# A nanobody against a streptococcal protein, mutation by mutation

A phenylalanine on a loop was the most distinctive residue of the site on this target, a Streptococcus protein (possibly a single domain) annotated with a role in replication. Around it lay a methionine, several tyrosines and a set of β-strands bearing both polar and nonpolar side chains.

Target sequence: MKAIYKNKEAEVWRIAKDDLNQPSWVSEAFAKNYLYWLDNHLRILIPALYPNWSKDSRNFGYGMYAVGYIGDVIDLTNGKVVSKAKFEKDYRLI

Starting nanobody (VHH) sequence: DVQLQASGGGSVQAGGSLRLSCVASQNISDFEAMGWYRQVPGSQRERVALIFETTILYAGSVEGRFTISRDNAKNSIYLQMNNLKPEDSAVYYCRARDRGDYWGQGTQVTVSS

In silico complex, binder last:
């Protein structure tokens, strides 16, 4: 889905279980285990956020994971995990 | 010149908890990244938990047990360490990055069985 952030378009997905309308990039990320559900959160591997960051893996690290909760938003365009409250404050769905 | 002061280390039995603090000499909202690293003698420093802008990252070995947080009003980041294991024993360092790269002196954490 699309949103506006700082007057620019962003590709976003609100973290949810059983989202029948999830974007294909989300489905692909789950298939590659870049997104993986744990008991109380979504585990997010760095390649799901930053396709090009890996040149310096020592900073973001082999073996590290981002955390997303239900209602948080993955912003693929800007490489962020955004809380529900901050998304509603700073973004506008289109 | 940025100064980072880490504290809160100590000795605890396995299963216990500790809370580390790192106070910066300037406004922490200016850093693009902050976080915690740890080092066991004879090994390289390893990443434990990072805040990169709005994204929080954890090493797999601490995920679900450790929580990183920040308090801009106190110019501080914290590491809440729960369910500690002997393998968590190390010197813990805080780090901050903007255009520069800054490290605290470290605080010892010792977990006994």
């Amino acid at each position: 889905m699309k949103a506006i952030y700082k007057n620019k378009e962003a590709e976003v997905w609100r973290i949810a279980k059983d989202d029948l309308n999830q974007p294909s990039w989300v489905s692909e990320a789950f298939a590659k285990n870049y997104l993986y559900w744990l008991d109380n959160h979504l585990r997010i591997l760095i390649p799901a956020l930053y396709p090009n960051w890996s040149k310096d893996s020592r900073n973001f690290g082999y073996g590290m994971y981002a955390v997303g909760y239900i209602g948080d938003v993955i912003d693929l365009t800007n490489g962020k995990v955004v809380s529900k409250a901050k998304f509603e404050k700073d973004y506008r769905l289109i | 010149d940025v100064q980072l002061q880490a504290s809160g280390g100590g000795s605890v039995q396995a299963g216990g908890s500790l809370r580390l603090s790192c106070v910066a000499s300037q406004n922490i909202s200016d850093f693009e990244a902050m976080g915690w690293y740890r080092q066991v003698p004879g090994s390289q420093r390893e990443r434990v938990a990072l805040i990169f802008e709005t994204t929080i990252l954890y090493a797999g070995s601490v995920e679900g047990r450790f929580t990183i947080s920040r308090d801009n009003a106190k110019n501080s980041i914290y590491l809440q360490m729960n369910n500690l294991k002997p393998e968590d024993s190390a010197v813990y360092y805080c780090r901050a990055r903007d255009r520069g790269d800054y490290w605290g002196q470290g605080t010892q954490v010792t977990v006994s069985s």

All structures and binding outcomes described here were computed, not measured. Numbering runs sequentially along each chain and follows no antibody scheme.

The starting nanobody engaged mainly through its second complementarity-determining region, CDR2. Its Leu50, Phe52 and Leu57 covered a hydrophobic patch that included target Tyr50, Phe60 and Met64. From the binder's framework, Arg47 hydrogen-bonded to the target loop, and Glu63 reached target His41 and Arg43. Each variant was made from the best binder so far, the incumbent, and compared with it.

## 1. Isoleucine 56 to valine

Binder Ile56, in CDR2, only grazed target Tyr65 and Ala66. Shortening it to valine left predicted binding about the same, and the incumbent stayed. Val56 brushed those residues and target Val67, while binder Arg47 gained a hydrogen bond to the backbone of target Phe60. The deleted methyl group had probably contributed little.

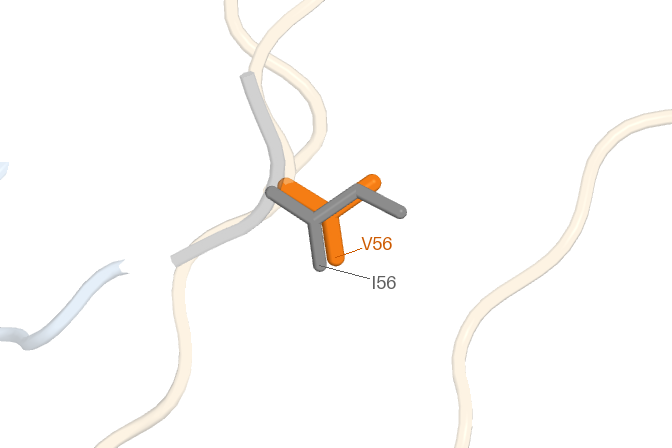
Isoleucine 56 to valine, with the old side chain gray and the new one orange; target residues, blue in close-ups, were too distant to draw here. Throughout, dashed lines are the polar contacts of just the one model drawn; the text counts only contacts that most of the models share.

## 2. Leucine 50 to methionine and alanine 59 to phenylalanine

Both mutations fell in CDR2, where Leu50 rested against target Phe60 and Met64, and Ala59 just reached that methionine. The variant was predicted to bind worse and was dropped. No reliable binding geometry emerged. A more flexible chain at 50 or a bulky ring at 59 may have spoiled the fit, but their effects could not be separated.

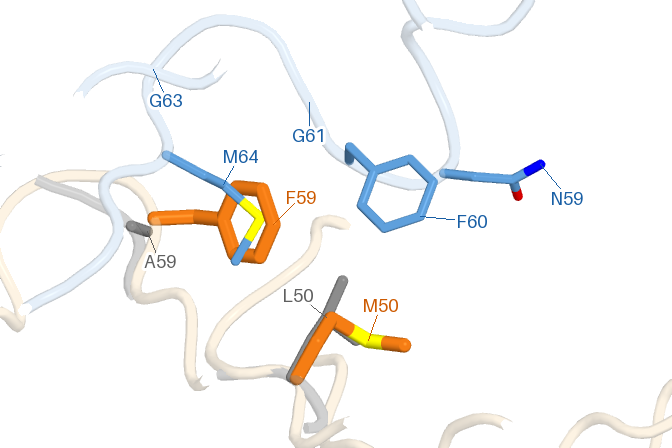
Leucine 50 to methionine and alanine 59 to phenylalanine, with target Asn59, Phe60 and Met64.

## 3. Leucine 57 to glutamate

Binder Leu57 nestled among target Ile46, Met64, Tyr65 and Ala66. With glutamate there, the modelled interaction got weaker, so leucine remained. The binder's placement became uncertain, plausibly because a carboxylate is costly to strip of water and bury among nonpolar groups.

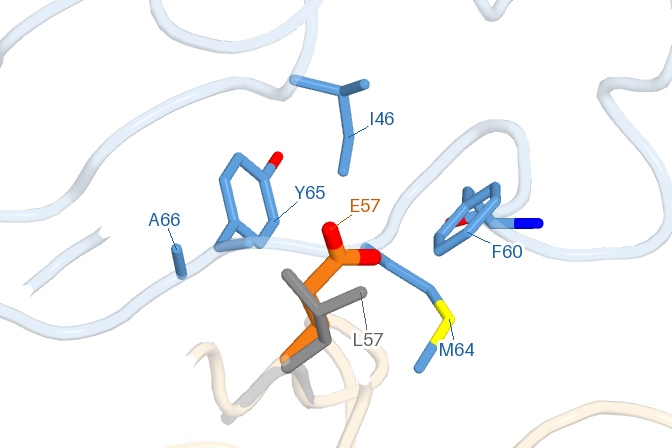
Leucine 57 to glutamate, with target Ile46, Met64, Tyr65 and Ala66.

## 4. Leucine 57 to arginine and tyrosine 58 to glycine

This variant changed the same leucine along with its CDR2 neighbor Tyr58, whose backbone hydrogen-bonded to that of target Tyr65. It underperformed in silico and was set aside. Its contacts could not be assigned with confidence. Arginine would bring charge into the hydrophobic patch and glycine could loosen the paired backbone, so either might have been responsible.

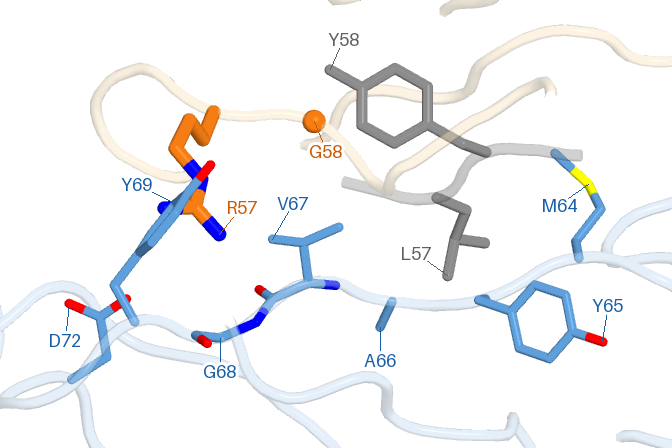
Leucine 57 to arginine and tyrosine 58 to glycine, with target Met64, Tyr65, Ala66 and Val67.

## 5. Phenylalanine 52 to alanine

The ring of binder Phe52 lay against two target aromatics, Tyr50 and Phe60. Cutting it back to alanine was predicted to destabilize the complex, and the incumbent stood. No dependable arrangement was found, but a methyl group presumably could not fill the space the ring had occupied.

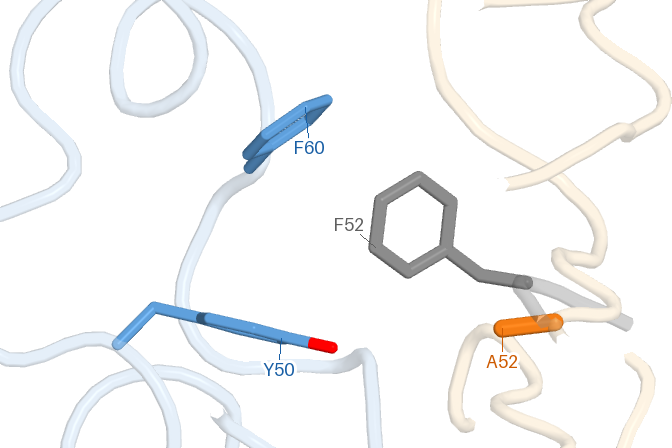
Phenylalanine 52 to alanine, with target Tyr50 and Phe60.

## 6. Phenylalanine 52 to serine

Serine next replaced the same ring beside target Tyr50 and Phe60. The mutation was predicted to diminish binding and was not kept. The geometry was again unresolved. Since small polar and small nonpolar residues fared alike, loss of the ring was the likeliest cause.

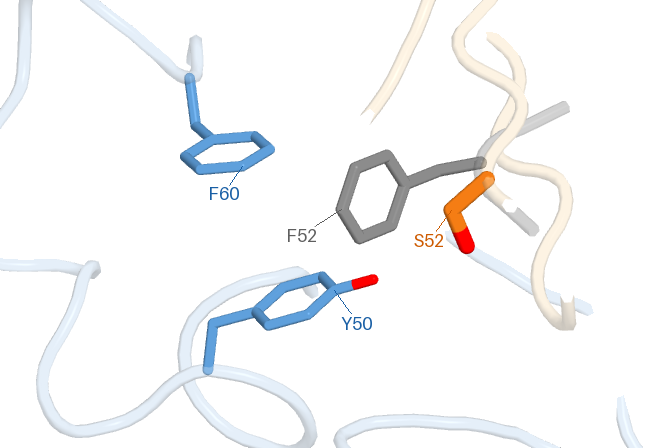
Phenylalanine 52 to serine, with target Tyr50 and Phe60.

## 7. Threonine 55 to aspartate

Binder Thr55, in CDR2, lightly touched target Leu49, Tyr50, Ala66 and the strand from Gly79 to Val81. The aspartate variant was predicted to bind worse, and threonine was retained. No trustworthy model of its contacts resulted. Despite the nearby target Lys80, these largely nonpolar surroundings may have been a poor home for a negative charge.

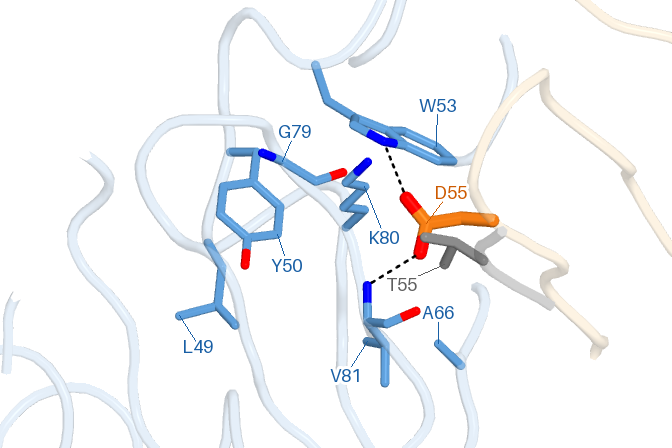
Threonine 55 to aspartate, with target Leu49, Tyr50, Lys80 and Val81.

## 8. Threonine 55 to phenylalanine

Phenylalanine then took the place of that threonine, near target Tyr50 and Val81. This variant underperformed in silico and was discarded. It could not be placed reliably on the target. Taken with the aspartate result, this suggested a niche suited to a small, uncharged residue.

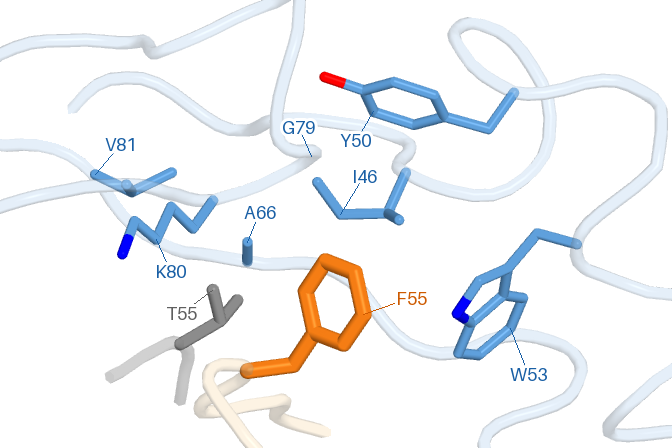
Threonine 55 to phenylalanine, with target Ile46, Tyr50, Trp53 and Val81.

## 9. Leucine 57 to phenylalanine

An aromatic ring replaced the binder leucine that touched target Ile46, Met64, Tyr65 and Ala66. The modelled interaction got stronger, and this variant became the incumbent. Phe57 kept those partners and also reached target Tyr50. Elsewhere, binder Phe52 gained contact with target Trp53, while binder Arg47 stopped leaning on target Asn59. The larger hydrophobic side chain probably filled the patch more completely.

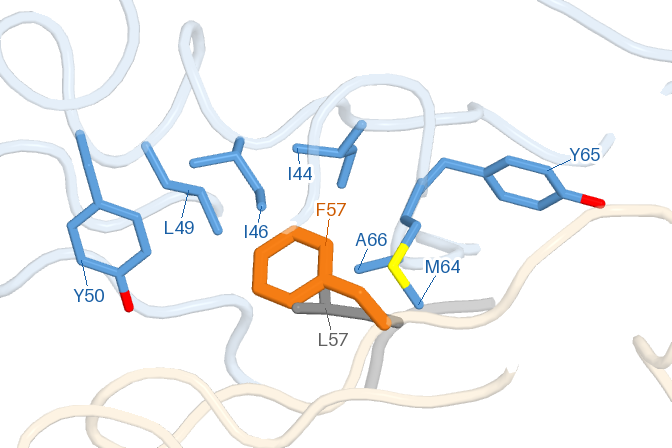
Leucine 57 to phenylalanine, with target Ile46, Tyr50, Met64, Tyr65 and Ala66.

## 10. Arginine 97 to tyrosine

Binder Arg97, in CDR3, formed a salt bridge with target Asp56 and lay against target Phe60. Tyrosine made no appreciable difference to predicted binding and was not adopted. It gave up the salt bridge but still touched Phe60, which binder Arg47 now contacted too. Either the ion pair was worth little or the new packing offset its loss.

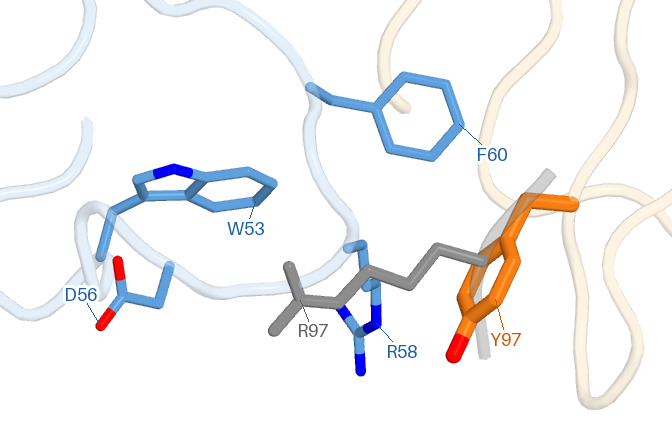
Arginine 97 to tyrosine, with target Trp53, Asp56, Arg58 and Phe60.

## 11. Phenylalanine 52 to leucine

In the incumbent, binder Phe52 pressed against target Tyr50 and Trp53, and its backbone hydrogen-bonded to that tyrosine. Leucine was predicted to diminish binding, so the ring stayed. The complex was too uncertain to inspect. Hydrophobicity alone was apparently insufficient, and all three replacements pointed to a need for a large, flat side chain.

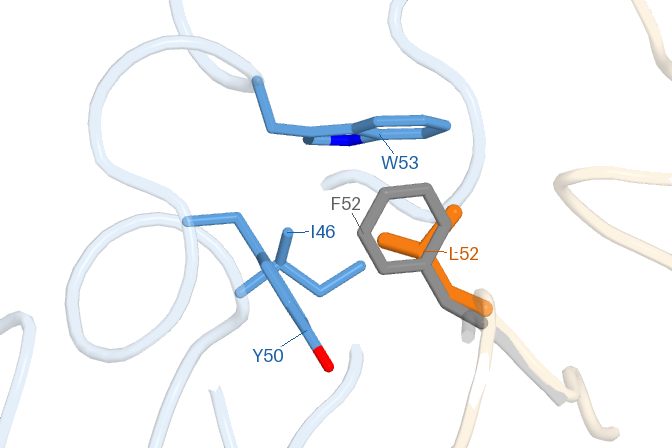
Phenylalanine 52 to leucine, with target Ile46, Tyr50 and Trp53.

## 12. Phenylalanine 57 to serine and arginine 97 to isoleucine

Binder Phe57 occupied the hydrophobic patch, while Arg97 engaged target Asp56 and Phe60. The double mutant was predicted to bind far worse and was rejected. It yielded no credible docked structure. Earlier results at 57 made the small, polar serine a natural suspect, although isoleucine at 97 was never tested alone.

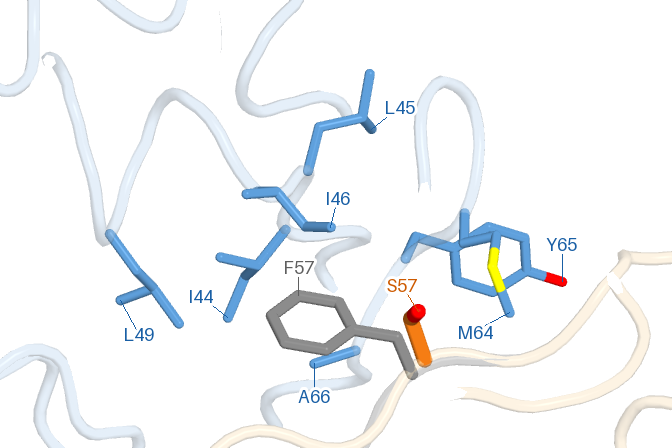
Phenylalanine 57 to serine, with target Ile46, Met64, Tyr65 and Ala66.

## 13. Tyrosine 58 to valine and arginine 97 to tyrosine

Binder Tyr58 paired its backbone with target Tyr65, and Arg97 still met target Asp56 and Phe60. Together the mutations were predicted to stabilize the complex, and both were carried forward. Val58 preserved the backbone bond, and Tyr97 touched Phe60 without the salt bridge. Because Tyr97 alone had been neutral, the gain seemed to require valine, by itself or in combination. The contacts did not explain it, though β-branched residues favor the extended backbone used in strand pairing.

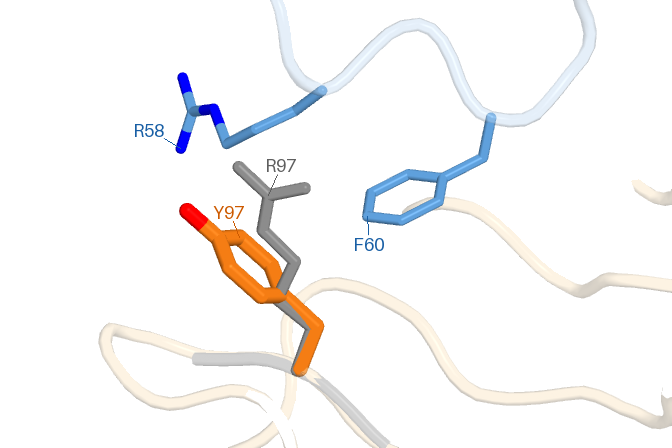
Arginine 97 to tyrosine, with target Arg58 and Phe60.

## 14. Phenylalanine 57 to tyrosine and alanine 59 to tryptophan

Binder Phe57 now contacted target Ile46, Met64, Tyr65 and Ala66, while Ala59 skimmed Met64. With both enlarged, the modelled interaction got weaker, and neither change was kept. Tyr57 traded target Tyr65 for Phe60, and Trp59 settled on Met64. Binder Phe52 lost target Trp53, and binder Tyr97 lost target Phe60. Added bulk at either position may have disturbed the neighboring packing.

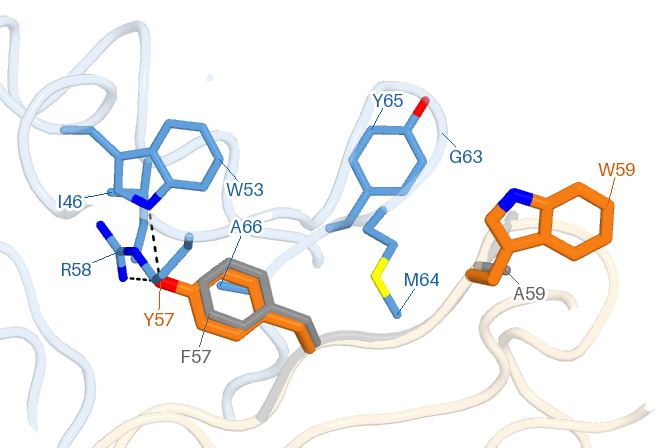
Phenylalanine 57 to tyrosine and alanine 59 to tryptophan, with target Ile46, Trp53, Met64 and Tyr65.

## 15. Isoleucine 56 to arginine

Binder Ile56 still made only glancing contact with target Tyr65 and Ala66. The arginine variant outperformed the incumbent in silico and replaced it. Arg56 touched the same residues just as lightly, and binder Tyr97 lost its contact with target Phe60, so the contacts offered no explanation. Longer-range attraction to target Asp72 was one possibility.

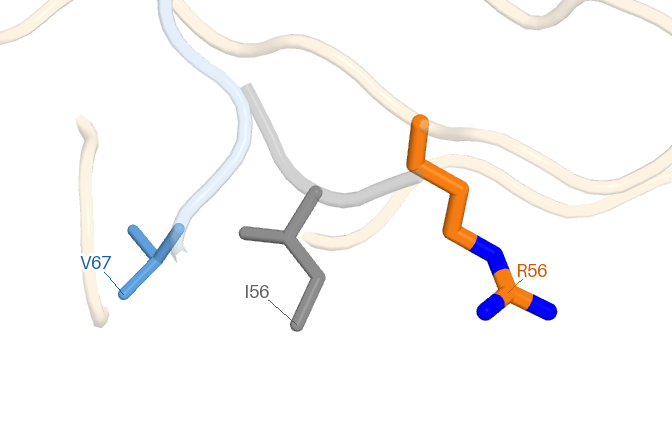
Isoleucine 56 to arginine, with target Val67.

## 16. Leucine 50 to isoleucine

Binder Leu50 by now lay against target Met64 alone. Its isomer isoleucine was predicted to boost binding and was kept. Ile50 touched both target Phe60 and Met64, and the whole binder shifted. Its Thr54 and Thr55 gained hydrogen bonds to the backbone of target Val81, and its Arg47 to that of target Asn59. In exchange, Thr55 released target Gly79, and binder Phe52 left target Ile46 and Tyr50. The benefit probably reflected this reseating as well as the local fit.

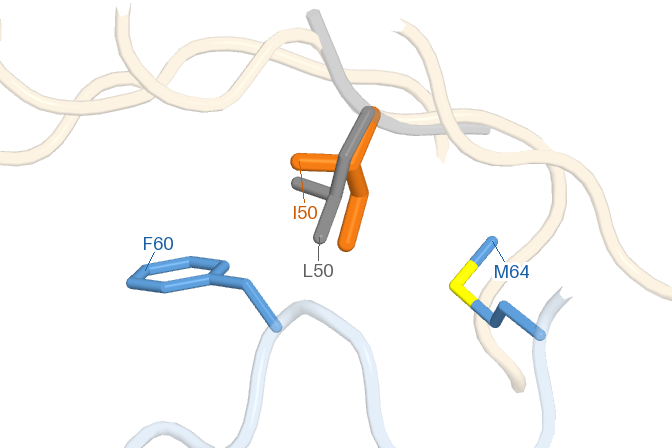
Leucine 50 to isoleucine, with target Phe60 and Met64.

## The final design and what the target favored

Variant 16 was the best overall and was predicted to bind far better than the starting nanobody. It carried Ile50, Arg56, Phe57, Val58 and Tyr97, and its interface was modelled with confidence.

Final sequence: DVQLQASGGGSVQAGGSLRLSCVASQNISDFEAMGWYRQVPGSQRERVAIIFETTRFVAGSVEGRFTISRDNAKNSIYLQMNNLKPEDSAVYYCRAYDRGDYWGQGTQVTVSS

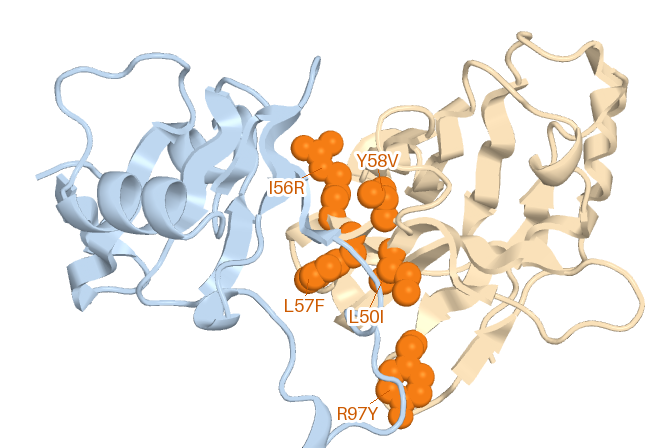
The final complex, with the target pale blue, the binder pale orange and the side chains that differ from the start as orange spheres.

The predictions favored a hydrophobic center supplied by CDR2: isoleucine at 50 against target Phe60 and Met64, phenylalanine at 52 against target Pro51 and Phe60, and phenylalanine at 57 spanning target Tyr50, Pro51, Met64, Tyr65 and Ala66. Binder Ala33, Arg95 and Tyr97 also gathered around target Phe60, although arginine had served about as well at 97.

Polar contacts framed that center in the final model. Binder Arg56 and Val58, the preferred residues at their positions, paired their backbones with target Val67 and Tyr65, and the threonines at 54 and 55 bonded to the backbone of target Val81. Salt bridges joined binder Arg56, Glu63 and Glu32 to target Asp72, Arg43 and Arg58, respectively, though neither glutamate was varied.

The predictions disfavored smaller, nonaromatic residues at binder position 52, an acid or a bulky ring at 55, and an acid at 57. More tentatively, since they appeared only in double mutants, the results also argued against methionine at 50, arginine, serine or tyrosine at 57, glycine at 58 and large aromatics at 59.